Shaping a minibinder against a VRR-NUC domain

A tryptophan sits on a loop of the target, a VRR-NUC domain protein from Pseudomonadota, with its broad ring beside a methionine on a neighboring strand. The site around it is rich in arginines and offers stretches of backbone for hydrogen bonding.

The target sequence is: MLAMRHLQPVLFEPPEQPKRRRPGTIKPPRPLEKDIKTAIFNALSAHPLVLEVAVVGVSSGRMVRPDGSRTAWRRWGEAGTPDIVGRLKGCPPRRFRIEVKTPSRRNTVTPEQRDRLDETVAAGGLAGVACSVEDALAIVEGRS

The starting 64-residue minibinder is: MEGHRVDIYFNEEGNLMVELFPSPDATDPKDYLYAIEFNKKSVKTDEQRREAIKPAVDFFLEQL

Predicted starting complex, target first:
Amino acid sequence: MLAMRHLQPVLFEPPEQPKRRRPGTIKPPRPLEKDIKTAIFNALSAHPLVLEVAVVGVSSGRMVRPDGSRTAWRRWGEAGTPDIVGRLKGCPPRRFRIEVKTPSRRNTVTPEQRDRLDETVAAGGLAGVACSVEDALAIVEGRS
Amino acid sequence: MEGHRVDIYFNEEGNLMVELFPSPDATDPKDYLYAIEFNKKSVKTDEQRREAIKPAVDFFLEQL
């Protein structure tokens, strides 16, 4: 019998939607992690080596009870789940995992995030932290 | 029969269901101990589905 610690649904909440900024106090926008993520996803989606790519970290789940009642939607996922996952063309397809950070937050990789990336590499995949499209390309092209 | 059973399927809404049954022989579709439904928007690709199923099964193991 496996004895397991209590596992909660992953409590990683998405960042709050930015509120509209007040007029007259506008500063140049900082790069948002979500914008970097989107740029990486778009570039990898078009990349000739990539079989498939997806943005993860938005697993929306709920409990369903036998009487048919349902809880509210919540975020679900393993702690440290990488932001971008995919597979490269090949036989068999090689997996890749990418954790996305802004350049200023490059050093904020959690131990759980590091573990997930290390597990990918140990299993023969490609993994790393990316702060830009160029970083992500280096990972999937095996140049990092 | 011994053990538990995990059923994984898409329901009528297109959402991914992951259900833990108390026996491989359970015949009543409502006889699960736990059921987790994942929003179809978050489980469109095989990789997204894998990343949802893993923590769901981990949750089940923690209850046993």

All structures and effects on binding here are computed estimates, and none has been tested in the laboratory. The binder lays its third strand along target residues Ser60 to Val64, while its helix runs from target Arg87 and Arg97 toward the tryptophan, Trp76. Every swap is made in the binder, and each mutant is compared with the template, the best design so far.

The first mutant is Phe59Tyr, at a helix position that rests on target Met63 and Trp76. The predicted effect is neutral, and the template stays. The binder shifts: Tyr59 touches only target Trp76, while binder Ile36 and Ala56 pick up contacts nearby. These gains may offset the loss of the methionine contact.

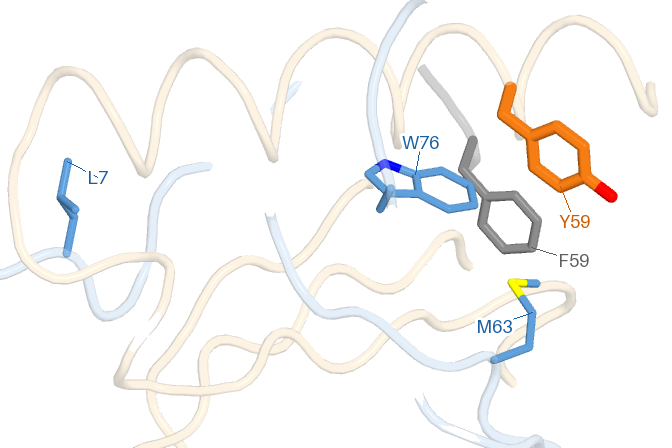
Phe59Tyr beside target Met63 and Trp76, with the old side chain gray, the new one orange and target residues blue. Here and below, any dashes link polar atoms that lie close in one sampled model; a bond that most other predictions lack is treated as absent in the text.

Glu47Gln+Arg50Asp changes the charges on the helix. Glu47 forms salt bridges with target Arg87 and Arg97, whereas Arg50 lies near the like charges of target Arg87 and Arg95. The calculation disfavors this mutant and cannot place it with confidence. Glutamine has no charge to pair with arginine, which may outweigh any relief at position 50, though the swaps are not tested separately.

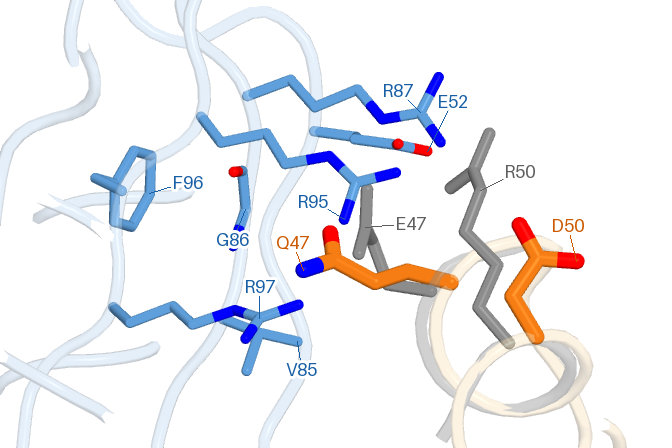
Glu47Gln+Arg50Asp near target Arg87, Arg95 and Arg97.

Thr45Asp alters a loop residue that only grazes target Ala54. The modelled interface is about as good as before, and the swap is not kept. Asp45 finds no lasting partner, so its charge apparently has little to act on.

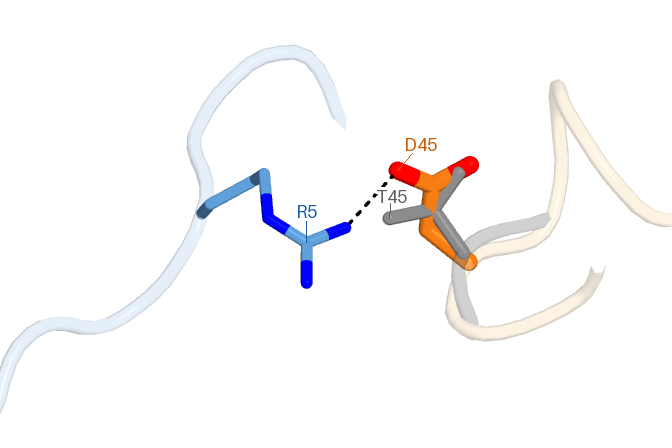
Thr45Asp near target Arg5, with the old binder overlaid on the new pose.

Arg50Tyr+Phe59Trp replaces both the arginine near target Arg87 and Arg95 and the phenylalanine on target Met63 and Trp76. The modelled interface improves, and this mutant becomes the template. Tyr50 lies against target Arg95 and Trp59 against target Met63, while binder Asp46 gains a salt bridge to target Arg87 and binder Glu47 a backbone hydrogen bond to target Glu52. Trading a repelling charge for a ring that can rest on arginine plausibly helps, but the credit belongs to the pair.

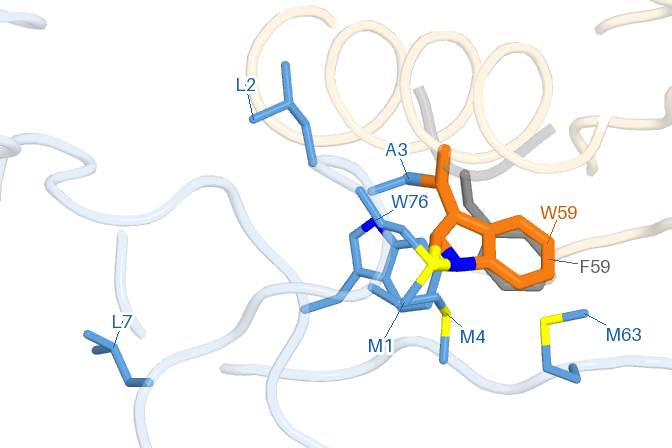
Phe59Trp beside target Met63 and Trp76.

In Asn39Asp+Pro55Glu, the original loop asparagine shares a backbone hydrogen bond with target Ser60 and touches target Trp73, and the helix proline rests on target Gly77 and Glu78. The predicted effect is negative. The binder moves, although Asp39 keeps the asparagine's contacts and Glu55 still meets target Gly77. An acid near target Glu78 may be unwelcome, but the contacts give no clear cause.

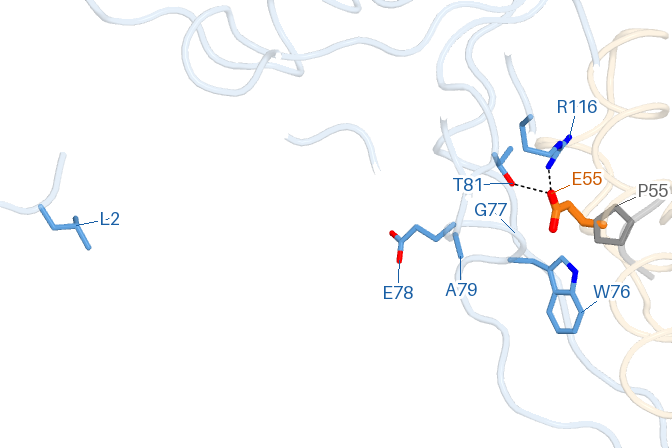
Pro55Glu near target Trp76, Gly77 and Glu78.

Ser42His enlarges a loop residue that, in this template, just brushes target Val58 and Ser60. The calculation favors it, and it is carried forward. His42 fits against target Gly57, Ser59 and Ser60 and hydrogen-bonds to the backbone of target Ser59; binder Asp46 also gains a backbone hydrogen bond to target Glu52. The polar ring seems to span a gap that serine leaves open, and here a single swap accounts for the gain.

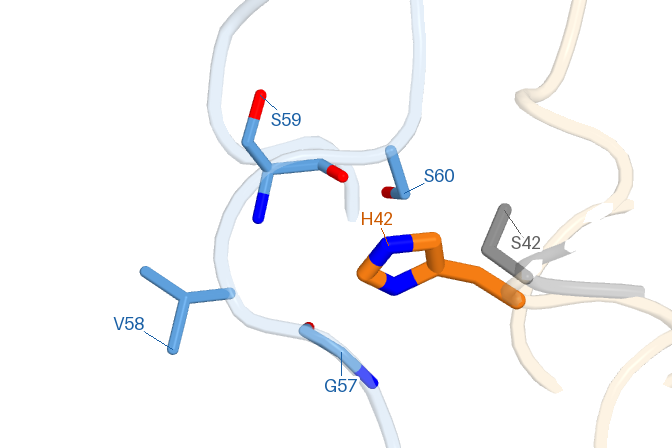
Ser42His beside the target loop from Gly57 to Ser60.

Glu12Asp+Gln48Ser shortens two side chains. Glu12, in a loop, has no stable contact, while Gln48, on the helix, touches target Ala54 and hydrogen-bonds to the backbone of target Val55. By the model, this mutant is far less likely to bind, and no reliable pose emerges. Serine is probably too short to reach that backbone, though a role for Asp12 cannot be excluded.

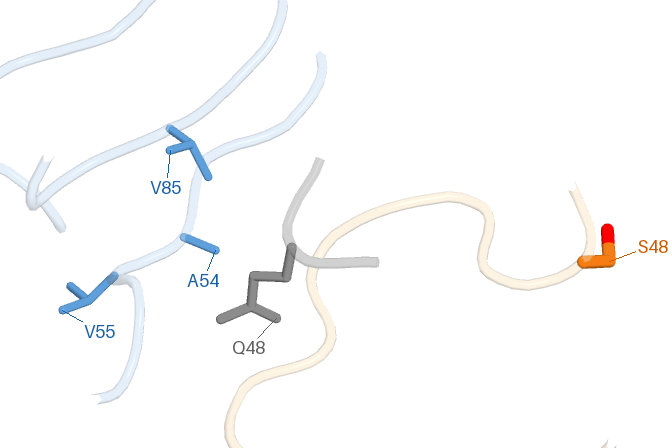
Gln48Ser near target Ala54 and Val55, overlaid on the template's pose.

Glu62Lys reverses a charge near the end of the helix, where the glutamate touches target Met4. The prediction hardly changes, and the template is retained. Lys62 makes no persistent contact, suggesting that this peripheral touch contributes little.

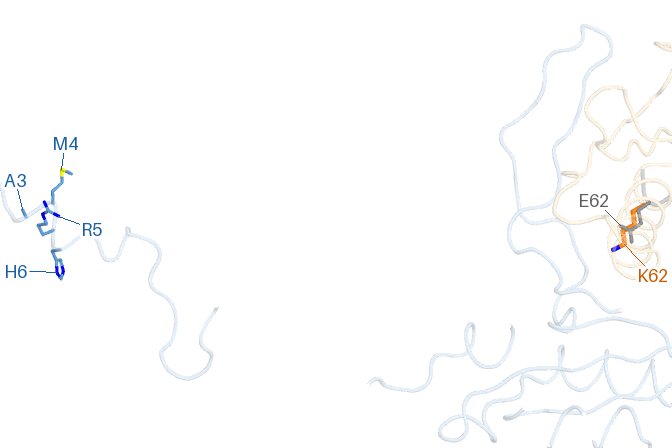
Glu62Lys near target Met4 and Arg5.

Ile36Thr+Glu37Ala acts on the third strand. Ile36 nestles against target Met63 and Trp76. Glu37 pairs its backbone with target Arg62, forms salt bridges with target Arg62 and Arg70, and touches target Val64 and Trp73. The predicted effect is strongly negative, with no dependable placement of the binder. Threonine offers less nonpolar surface and alanine no charge, and either loss could be responsible.

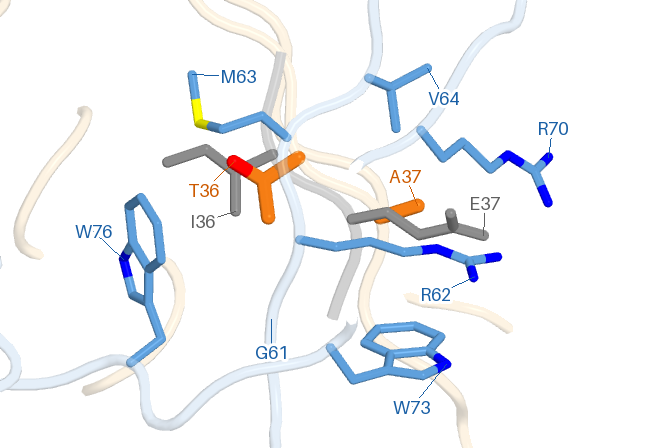
Ile36Thr+Glu37Ala near target Arg62, Met63, Arg70 and Trp76, overlaid on the template's pose.

His42Asn+Glu51Lys exchanges the histidine on the target's Gly57 to Ser60 loop and a helix glutamate that pairs with target Arg97. The modelled interface deteriorates sharply. In a shifted pose, Asn42 only skims the loop, Lys51 touches target Val56 but faces the like charge of target Arg97, and binder Asp46 and Glu47 lose their backbone hydrogen bonds to target Glu52. Looser loop contact and charge repulsion may both contribute.

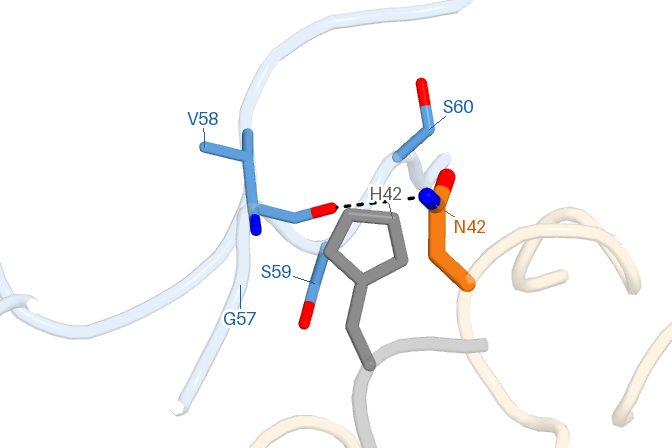
His42Asn beside the target loop from Gly57 to Ser60.

Pro55Asp replaces the helix proline that rests on target Gly77. The calculation strongly disfavors it. Asp55 keeps that contact but brings its negative charge close to target Glu78, a plausible source of the penalty in this template.

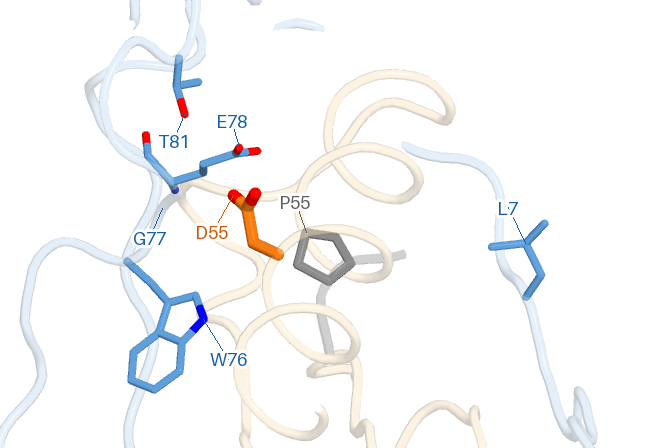
Pro55Asp near target Gly77 and Glu78.

Glu37Pro+Glu51Met removes the strand glutamate paired with target Arg62 and Arg70 and the helix glutamate paired with target Arg97. The mutant is much less likely to bind, by the model, and its position is uncertain. Neither replacement can form a salt bridge, and proline also lacks the amide hydrogen used in strand pairing, so several losses may add up.

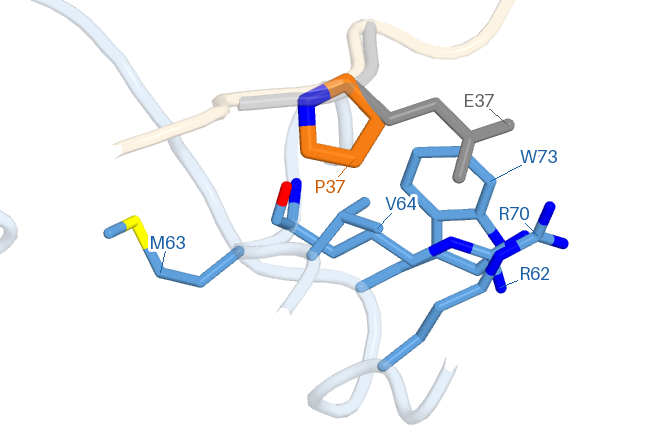
Glu37Pro near target Arg62 and Arg70, overlaid on the template's pose.

Glu13Leu+Glu37Tyr changes a loop residue and a strand residue that both form salt bridges with target Arg62; Glu37 also reaches target Arg70. The predicted effect is heavily negative, and the model settles on no trustworthy pose. Tyrosine can lie against arginine, but these swaps together presumably leave the target's charges here without partners.

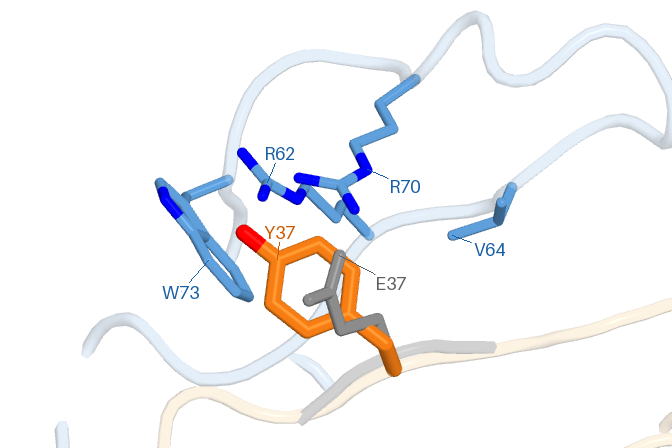
Glu37Tyr near target Arg62, Arg70 and Trp73, overlaid on the template's pose.

Tyr32Asp replaces a loop ring that touches target Arg65 and Pro66 and hydrogen-bonds to the backbone of that arginine. The calculation is essentially indifferent, and Tyr32 stays. Asp32 holds no consistent contact; elsewhere, binder Glu51 gains a touch on target Val85 and binder Asp46 loses its hydrogen bond to target Glu52. The tyrosine's contacts appear dispensable, a reminder that a visible interaction need not be an important one.

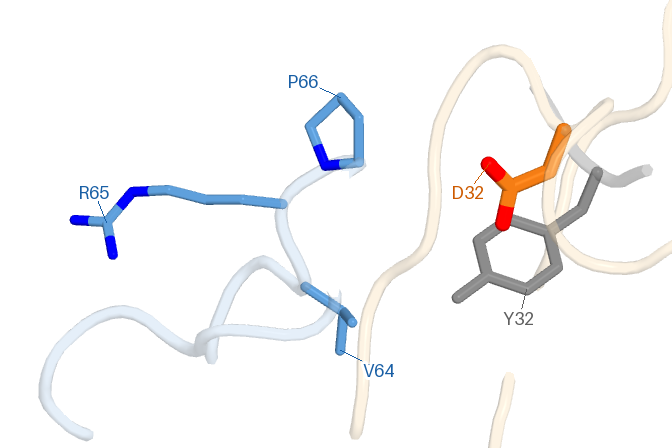
Tyr32Asp near target Arg65 and Pro66.

Glu37Tyr+Glu47Ile combines swaps on the strand and the helix. Glu37 pairs with target Arg62 and Arg70, and Glu47 now with target Arg87, Arg95 and Arg97. This mutant is strongly disfavored by the calculation, which yields no credible pose. Each arginine cluster loses an acidic partner, a likely explanation that does not reveal which loss matters more.

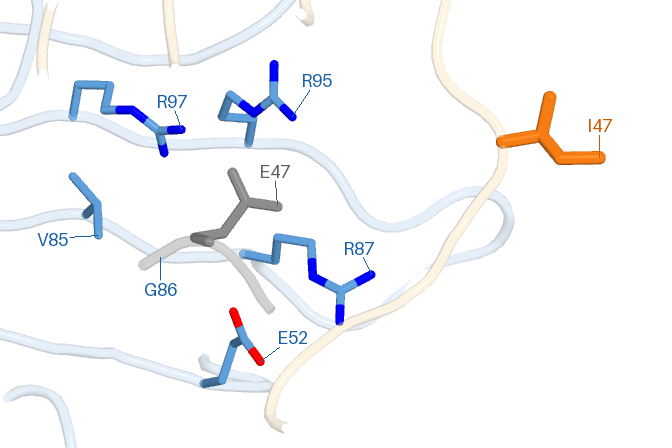
Glu47Ile near target Arg87, Arg95 and Arg97, overlaid on the template's pose.

Asp46His+Pro55Asp alters two helix positions. Asp46 forms a salt bridge with target Arg87 but sits near the like charge of target Glu52, to which it makes a backbone hydrogen bond; Pro55 rests on target Gly77. The predicted effect is positive, and both swaps enter the template. His46 keeps the hydrogen bond and lies against target Arg87 without the acid-to-acid repulsion. Asp55 touches target Gly77, this time without crowding target Glu78, and binder Glu51 gains a salt bridge to target Arg116. Since Pro55Asp alone fares so poorly on the same template, His46 makes the difference, perhaps by reseating the helix. Whether it would do as well beside proline is unknown.

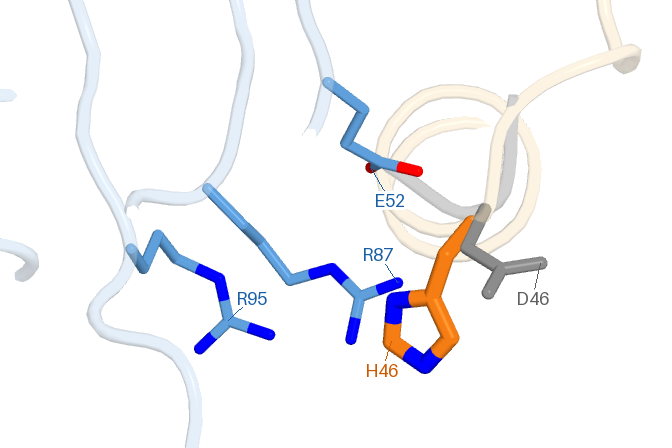
Asp46His near target Glu52, Arg87 and Arg95.

Ile36Glu+Glu47Lys swaps the isoleucine on target Met63 and Trp76 and the glutamate among target Arg87, Arg95 and Arg97. The model rates binding far less likely and cannot dock the mutant convincingly. Both changes look chemically mismatched: one puts an acid against a nonpolar patch, the other a positive charge among arginines.

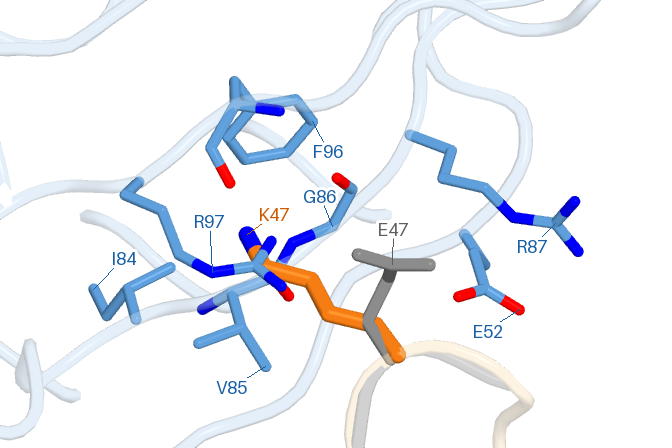
Glu47Lys near target Arg87 and Arg97, overlaid on the template's pose.

Ile36Phe+His42Ser changes the same isoleucine on target Met63 and Trp76, along with the histidine that now touches target Gly57 and Ser60 and hydrogen-bonds to the backbone of target Val58. The modelled interface deteriorates greatly. Phe36 retains the isoleucine's partners, Ser42 makes only a hydrogen bond to target Ser60, and binder Glu37 loses touch with target Val64. Undoing the earlier gain at position 42 probably contributes, and the bulkier ring may disturb the strand as well.

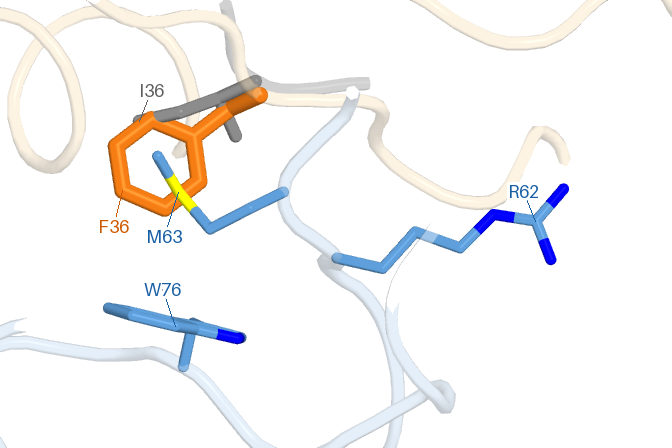
Ile36Phe beside target Met63 and Trp76.

Lys30Arg+Tyr50Trp enlarges a loop lysine that grazes target Pro66 and the helix tyrosine lying on target Arg95. The predicted effect is markedly negative. Arg30 settles against target Pro66 and hydrogen-bonds to its backbone, but Trp50 scarcely reaches target Arg95. Binder His42 also loses contact with target Gly57, and binder Glu47 no longer lies as snugly on target Arg97. The larger ring may fit poorly, although its effect is not isolated.

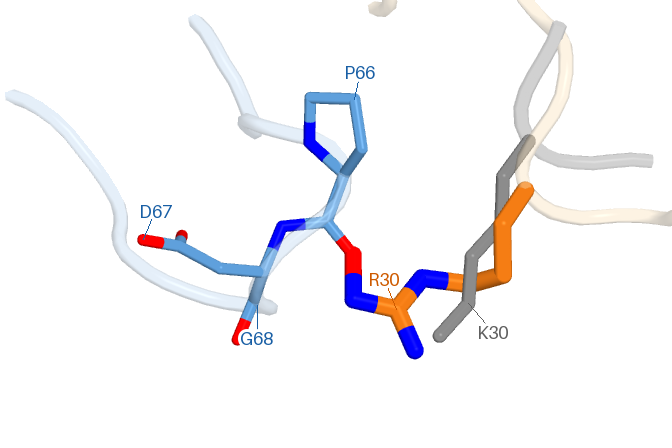
Lys30Arg near target Pro66, Asp67 and Gly68.

The best design overall is the template produced by Asp46His+Pro55Asp. It carries Ser42His+Asp46His+Arg50Tyr+Pro55Asp+Phe59Trp, has a confidently modelled interface, and is predicted to be far more likely to bind than the starting design.

Its sequence is: MEGHRVDIYFNEEGNLMVELFPSPDATDPKDYLYAIEFNKKHVKTHEQRYEAIKDAVDWFLEQL

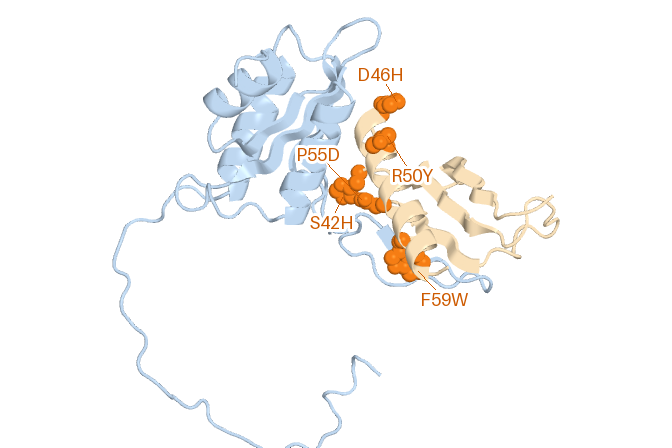
The final complex, with the target pale blue, the binder pale orange and side chains that differ from the start shown as orange spheres.

For this target, the predictions favor a binder strand paired with the backbone from target Ser60 to Val64, with acids facing the arginines on either side. Binder Glu37 serves target Arg62 and Arg70, Glu47 serves target Arg87, Arg95 and Arg97, and Glu51 serves target Arg97 and Arg116. The target's Met63 and Trp76 suit nonpolar cover, supplied by isoleucine at binder position 36 and an aromatic ring at 59. Polar side chains need enough reach, as with binder His42 on the target's Gly57 to Ser60 loop and binder Gln48 at the backbone of target Val55. Binder His46 and Tyr50 provide rings against target Arg87 and Arg95, while binder positions 32, 45 and 62 tolerate the swaps tried.

The calculations argue against removing or reversing the acids at binder positions 37, 47 and 51, making position 36 polar, shortening 42 or 48, or assuming that a larger ring at 36 or 50 will help, though most of this evidence comes from paired swaps. Nor do they favor acids everywhere, for the target has its own in Glu52 and Glu78: aspartate at binder position 55 is favored only in the company of His46.